Q: The target is an Hpt domain-containing protein from an uncultured Blautia species: MTLEELYQEIGGNYHDIQERLRKEERIQKFVLLFLKDNSYQDFIQAMENGNTEEAFRVIHTLKGACMNLSFDALYQVSSEITEAIWYGKRT

The starting design is a 69-residue minibinder: EEEEEEEEEEEEEEKEKFKKSLKNLGDFFEVQEIILKFIRENGDDEEVYELEKMIKKTKKEEEKILKKL

This is the structural model for those sequences.
């Protein structure tokens, strides 16, 4: 599987990330770091504990990471989750 | 009593919106699996092993949350 194929499967924008980072090695490194980041695990744990503030902070961080890597589809999902948590906190 | 019914309806709507958003968490897990497949082909075996353990644990916890809802 190539980096381009990876981005196609996840609904990312390969053209965008290639233009920004240029080197495939750099793109691969940041993709690896995204996977190694424990933020998704932290989000799940916050939700299990009912800690909505922590969940919001973590998912907002994930949203930023998705934008930085041009994971457009996942960025949209994280935005929707961020809004859902924000709406719940308003009450 | 009418106030209690309105609060209950609002809670149910927020709960359904929350569930819909949490179903989208599966997209995060799917992306993690796809990235793991890519790294397995191009990366370090030690990193793959640790990532597989983390992702598997996270999926089990996600399933608990979805059932709780």
């Amino acid at each position: 599987m190539t980096l381009e194929e990876l981005y196609q499967e996840i609904g990312g924008n390969y053209h965008d990330i290639q233009e920004r980072l240029r080197k495939e090695e750099r793109i691969q490194k940041f993709v690896l770091l995204f996977l190694k980041d424990n933020s998704y695990q932290d989000f799940i744990q916050a939700m299990e504990n009912g800690n909505t503030e922590e969940a919001f902070r973590v998912i907002h961080t994930l949203k930023g990471a998705c934008m930085n890597l041009s994971f457009d589809a996942l960025y949209q999902v994280s935005s929707e989750i961020t809004e859902a948590i924000w709406y719940g906190k308003r009450t | 009593e009418e106030e209690e019914e309105e609060e209950e309806e609002e809670e149910e709507e927020e709960k359904e919106k929350f569930k819909k958003s949490l179903k989208n968490l599966g997209d995060f897990f799917e992306v993690q699996e796809i990235i793991l497949k890519f790294i397995r082909e191009n990366g370090d075996d030690e990193e793959v092993y640790e990532l597989e353990k983390m992702i598997k644990k996270t999926k089990k916890e996600e399933e608990k949350i979805l059932k709780k809802l």

Where do they meet?

A: The binder's first helix runs along a largely hydrophobic, helical target surface that includes I10, F34, Y40, L74 and I81. Its second helix lies against the target's L35, K36, Q41, I44 and E48. All structures and binding effects here are predictions, and nothing has been measured.

Q: The first round is L25W. The binder's L25 touches the target's Y40, F43 and I81, and has a backbone hydrogen bond to Y40. How would this change engagement?

A: Predicted engagement is about unchanged, so the starting design remains the current lead. The variant cannot be placed reliably, leaving tryptophan's fit uncertain.

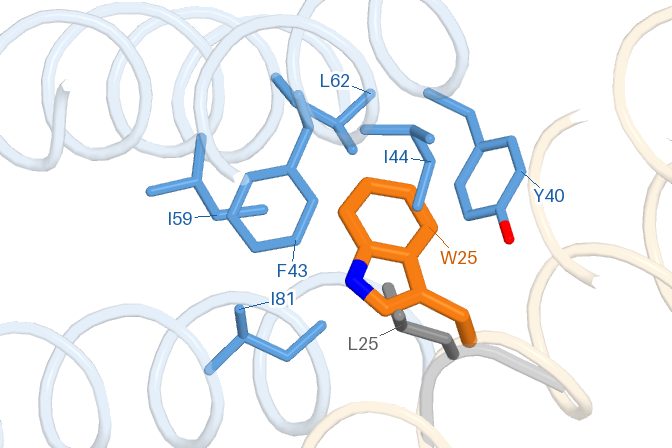
L25W near target Y40, F43 and I81, with the old side chain gray, the new one orange and target residues blue. Here and below, any dashes link polar atoms that lie close in one sampled model; some don't hold up in repeat predictions, and the text doesn't count them.

Q: Next come S21A, F38Y, I55F and E62I. On the target, serine touches I81; phenylalanine M1, T2, L3, L6 and Q28; and isoleucine L35. Glutamate meets I44 and hydrogen-bonds to Y40. Is the hold reduced?

A: No, the predicted hold is firmer, and this becomes the current lead. The binder's Y38 keeps its neighbors and adds a hydrogen bond to target Q28. F55 still meets target L35, I62 lies against Y40 and I44, and A21 grazes I81 and A84. The added hydroxyl and nonpolar surface may both help, but no mutation is isolated.

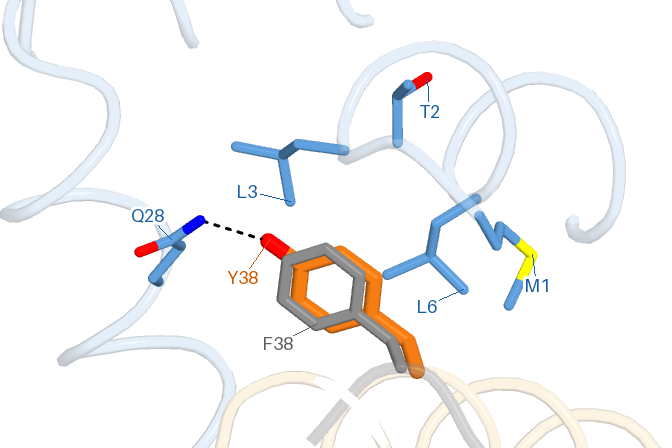
F38Y beside target M1, L3, L6 and Q28.

Q: Take I34E, K37I, M54A and E61R. In that order, the old residues touch the target's E9 and I10; M1; L35 and N38, faintly; and I44. Better binder or worse?

A: Worse, by prediction, and it is dropped. No dependable pose emerges, though a glutamate beside target E9 could bring repulsion while giving up nonpolar contact with I10.

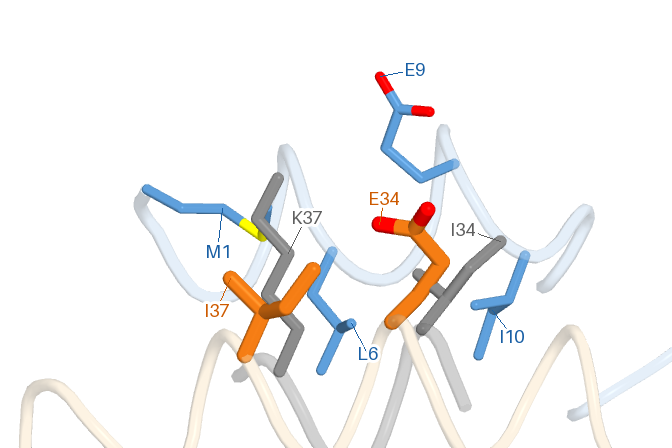
I34E and K37I near target M1, L6, E9 and I10.

Q: Are Y38K and L51V likely to be harmful? Tyrosine sits among the target's N-terminal residues and bonds to Q28, while leucine touches its L35 and K36.

A: Yes, the predicted harm is large. The binding geometry is uncertain, but lysine probably cannot cover the target's L3 and L6 as a ring does, and valine has less reach than leucine.

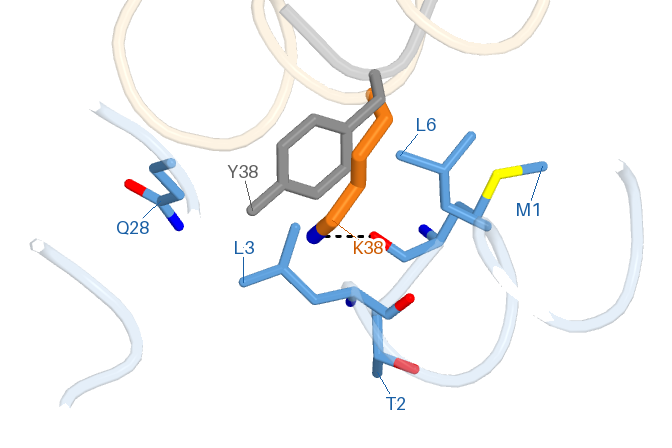
Y38K near target M1, L3, L6 and Q28.

Q: How would E13I change engagement? This first-helix glutamate has no steady target contact.

A: It strengthens predicted engagement and gives the new lead. Isoleucine reaches the target's Y87, presumably offering that ring a better nonpolar partner.

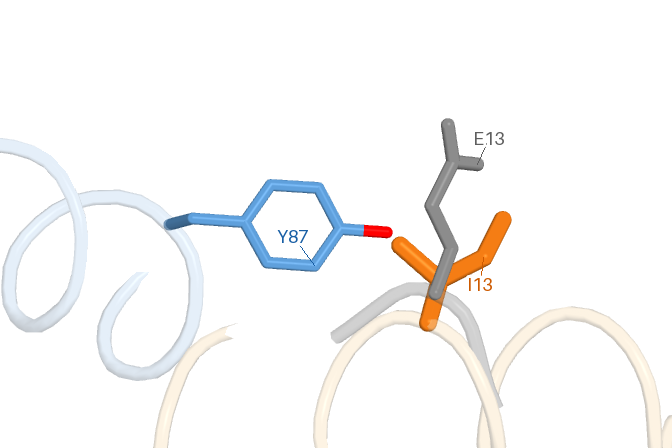
E13I beside target Y87.

Q: Now E14R, V31I, Y38R and I62L. Glutamate touches target G88, valine I10 and L74, tyrosine the N-terminal patch and Q28, and isoleucine Y40 and I44. Does the hold loosen?

A: Yes, the predicted hold is far weaker, with no trustworthy placement. Again a positive charge replaces the ring at binder position 38, which makes it a suspect, though other mutations accompany it both times.

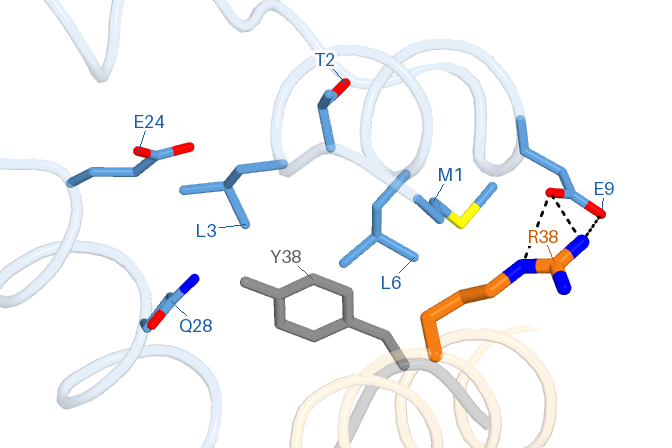
Y38R near target M1, L3, L6 and Q28.

Q: What about N24K, V31I, Q32L and Y49N? Asparagine touches target I81, valine I10 and L74, and glutamine L35 and Y40, while tyrosine has no steady partner. Better or worse?

A: Neither; predicted binding is comparable, so the lead stays. Binder K24 gains a salt bridge to target E80, I31 keeps its partners, L32 meets F34 and Y40, and N49 stays clear. The backbone bond from binder L25 to target Y40 disappears, so gains and losses may cancel.

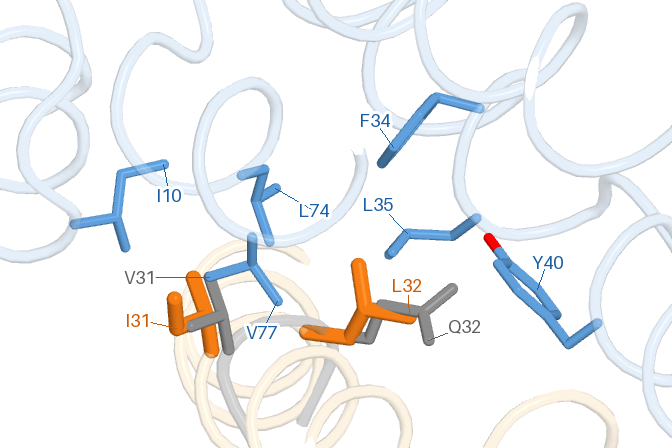
Q32L and V31I near target I10, F34, L35, Y40 and L74.

Q: Are L25M, F28G, Q32M and I35Y likely to do harm? Leucine meets target Y40 and F43; phenylalanine F34, Y40, L62, C66, L74 and V77; glutamine L35 and Y40; and isoleucine I10, F34, L35 and F71.

A: Yes, severe harm is predicted, and the pose is unresolved. Glycine would empty a hydrophobic pocket and tends to destabilize helices, making F28G a plausible but unproven cause.

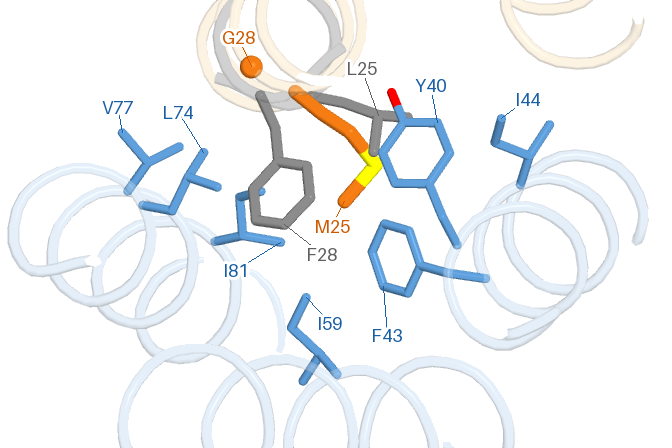
L25M and F28G, laid onto the earlier design's pose, near target Y40, F43, L74 and V77.

Q: How would E10Q and F55N affect engagement? Glutamate just brushes target T91, and phenylalanine rests against target L35.

A: They greatly weaken predicted engagement. Without a reliable pose, I can only infer that polar asparagine is a poor cover for the target's leucine.

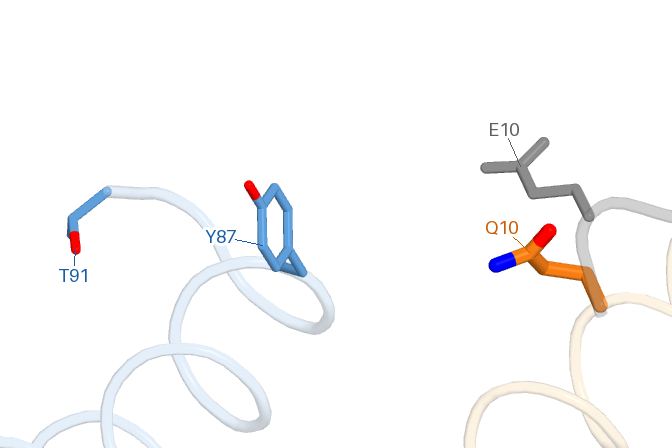
E10Q near target Y87 and T91.

Q: Does K17Y reduce the hold? The lysine lies along the target's A84 and Y87.

A: Yes, the predicted hold is reduced, and the lead stays. Tyrosine touches the same residues, so the contacts don't explain the decline.

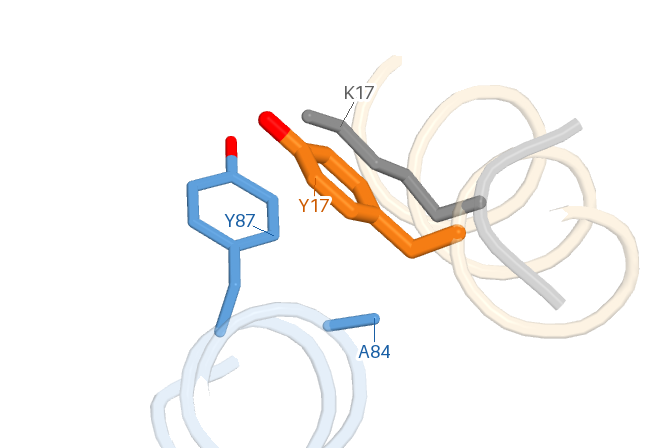
K17Y beside target A84 and Y87.

Q: Suppose K17Y comes with F18T, N24K and M54K. The old residues touch target A84 and Y87; M47; I81; and Q41, respectively. Better or worse?

A: A better binder is predicted, and all four enter the lead. On the second helix, K54 hydrogen-bonds to the target's N38 and the backbone of L35, K36 and D37. Binder K24 forms a salt bridge with E80, Y17 extends to G88, and T18 only skims M47. Lysine's amine suits backbone carbonyls, so M54K is an appealing explanation, but it is not tested alone.

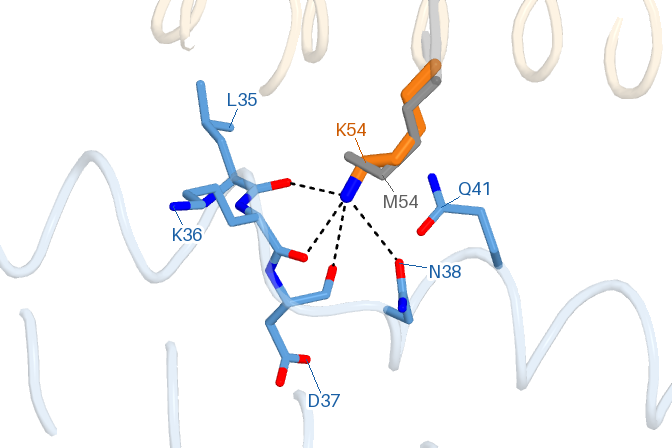
M54K near target L35, K36, D37, N38 and Q41.

Q: Are E10Y and F28W likely to be harmful? Glutamate touches target T91, and phenylalanine fills the pocket around target F34, Y40, L62 and L74.

A: Yes, harm is predicted. Binder Y10 still meets T91, while W28 trades the target's F34, C66 and V77 for S39, F43 and I59. Binder I62 also loses its contacts. The larger ring may sit differently enough to disturb packing elsewhere.

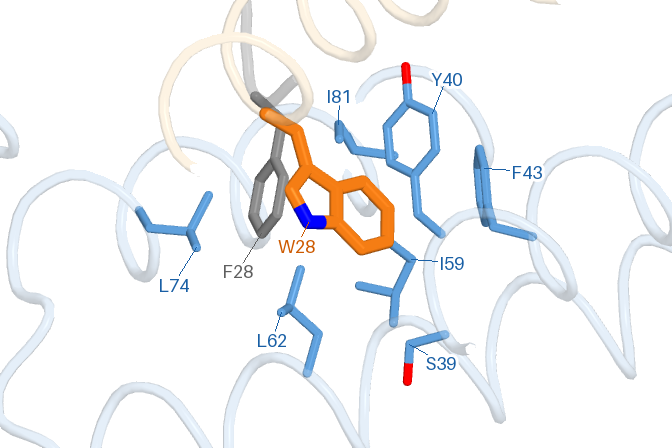
F28W among target S39, Y40, F43, I59, L62 and L74.

Q: How would L25A and E61R change engagement? Leucine touches target Y40, F43 and I81, with its backbone bond to Y40; glutamate merely grazes target I44.

A: Predicted engagement strengthens, making this the lead. Binder A25 gives up F43 and I81 but keeps Y40 and the backbone bond. R61 lies along the target's I44 and Q45 and forms a salt bridge with E48. Matching that acidic residue probably helps, though alanine may contribute too.

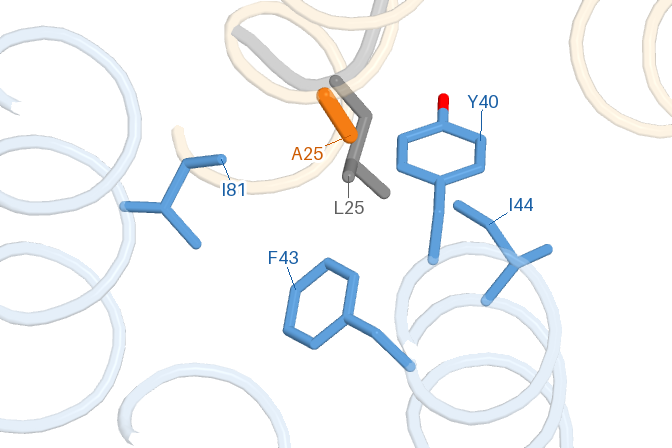
L25A near target Y40, F43, I44 and I81.

Q: Does I65M reduce the hold? This second-helix isoleucine touches target E48.

A: No, the predicted hold is about the same, and the lead is kept. Methionine also reaches target M47, but small losses elsewhere, including binder Y38's contact with Q28, may offset that.

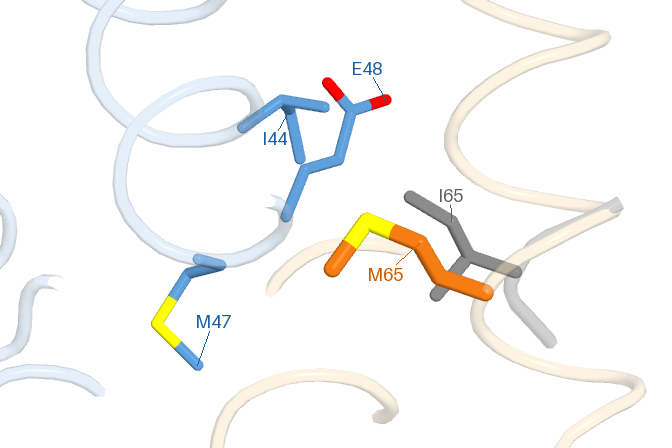
I65M near target I44, M47 and E48.

Q: Consider E14Q, Y17H, I34R and K54Y. Glutamate brushes target T52 and G88, tyrosine covers A84, Y87 and G88, isoleucine meets E9 and I10, and lysine bonds to the stretch from L35 to N38. Better or worse?

A: Worse, as modelled. Binder Y54 touches target Q41 but loses lysine's hydrogen bonds, a likely cost. H17 gives up target A84, R34 only skims L6, E9 and I10, and Q14 touches G88.

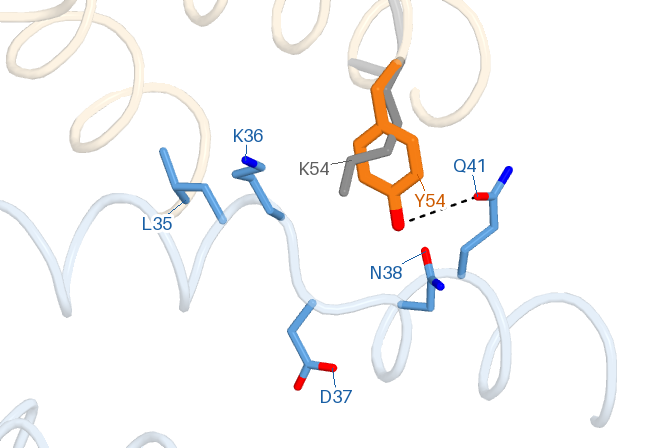
K54Y near target L35, K36, D37, N38 and Q41.

Q: Are I35F, K37W, E47Y and L51W likely to hurt? Isoleucine sits among target I10, F34, L35 and F71, lysine touches M1, glutamate has a salt bridge with K36, and leucine meets L35 and K36.

A: Yes, the predicted loss is large. Binder F35 adds target L6 and L74, Y47 and W51 hydrogen-bond to the target backbone, and W37 hardly reaches M1. However, the salt bridge goes, and binder F28 loses target F34. So much aromatic bulk may upset the fit despite the new contacts.

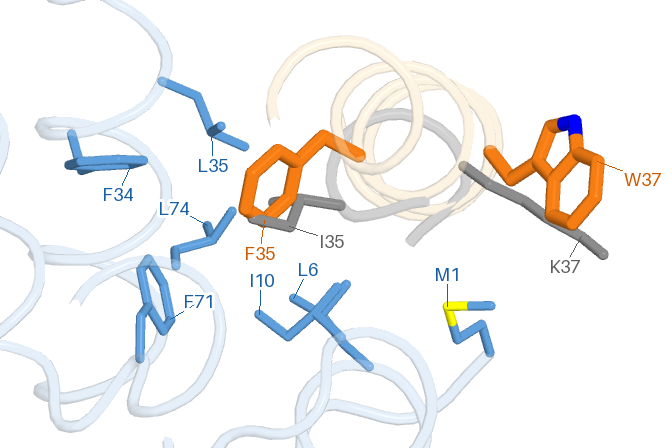
I35F and K37W near target M1, L6, I10, F34, L35 and F71.

Q: How would A21L, F28V, L51M and F55V alter engagement? Alanine grazes target M47, I81, A84 and I85, F28 fills its pocket, and L51 and F55 both meet target L35, with L51 also touching K36.

A: Predicted engagement falls sharply. Binder L21 makes fuller contact and M51 keeps its partners, but V28 loses target F34, C66 and V77, and V55 has no steady contact. The valines are probably too short to replace the rings.

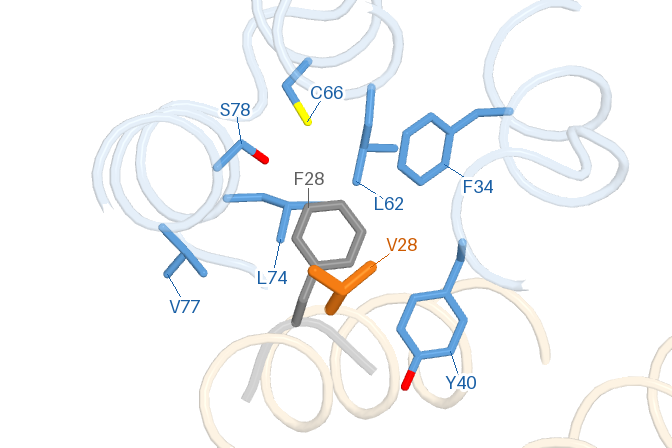
F28V among target F34, Y40, L62, C66, L74 and V77.

Q: Does F29K reduce the hold? The phenylalanine's only target partner is Y40.

A: Yes, the predicted hold drops greatly. Lysine scarcely reaches Y40, and binder A25 loses its packing there too. Since this mutation comes alone, the ring appears important, perhaps by shielding Y40 and steadying nearby contacts.

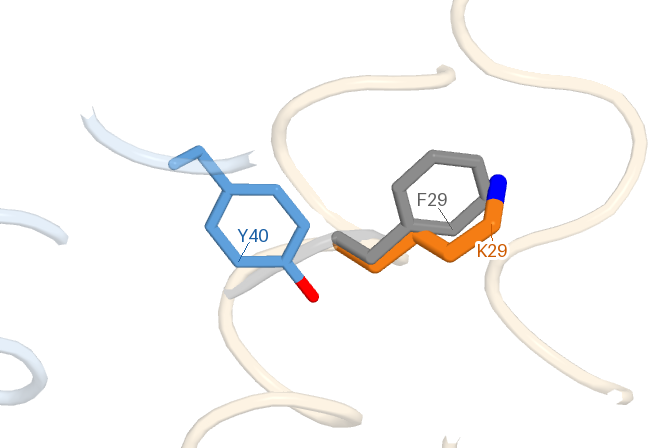
F29K beside target Y40.

Q: Which design comes out best?

A: The lead established by L25A and E61R, predicted to bind far better than the start. It also carries E13I, K17Y, F18T, S21A, N24K, F38Y, M54K, I55F and E62I: EEEEEEEEEEEEIEKEYTKKALKKAGDFFEVQEIILKYIRENGDDEEVYELEKKFKKTKKRIEKILKKL

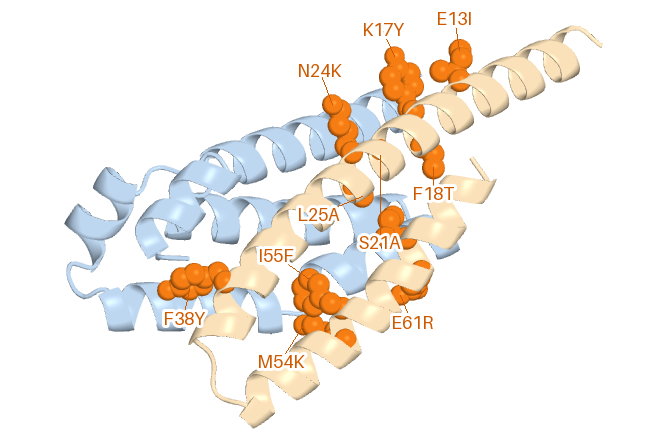
The whole final complex, with the target pale blue, the binder pale orange and side chains that differ from the start as orange spheres.

Q: What does this target want from a binder?

A: The predictions favor a hydrophobic core with closely matched side chains: phenylalanine at binder position 28 for the pocket around target L62 and L74, another at 29 against Y40, and aliphatic residues at 31, 34 and 35 around I10. They favor a ring at binder 38 over the target's N-terminal patch, and leucine at 51 with phenylalanine at 55 over target L35. Alanine suffices at 25. Isoleucine at 13 helps when introduced, although its contact with target Y87 is not evident in the final model.

Around that core, they favor complementary polar partners: binder K24 for target E80, E47 for K36, R61 for E48, and K54 for the backbone from L35 to D37.

They disfavor lysine at binder 29, shrinking or enlarging F28, charges at 34 or 38, small or polar residues at 55, and adding several bulky rings at once. Apart from the evidence at 13 and 29, these preferences rest largely on grouped mutations and modelled contacts, so they remain inferences.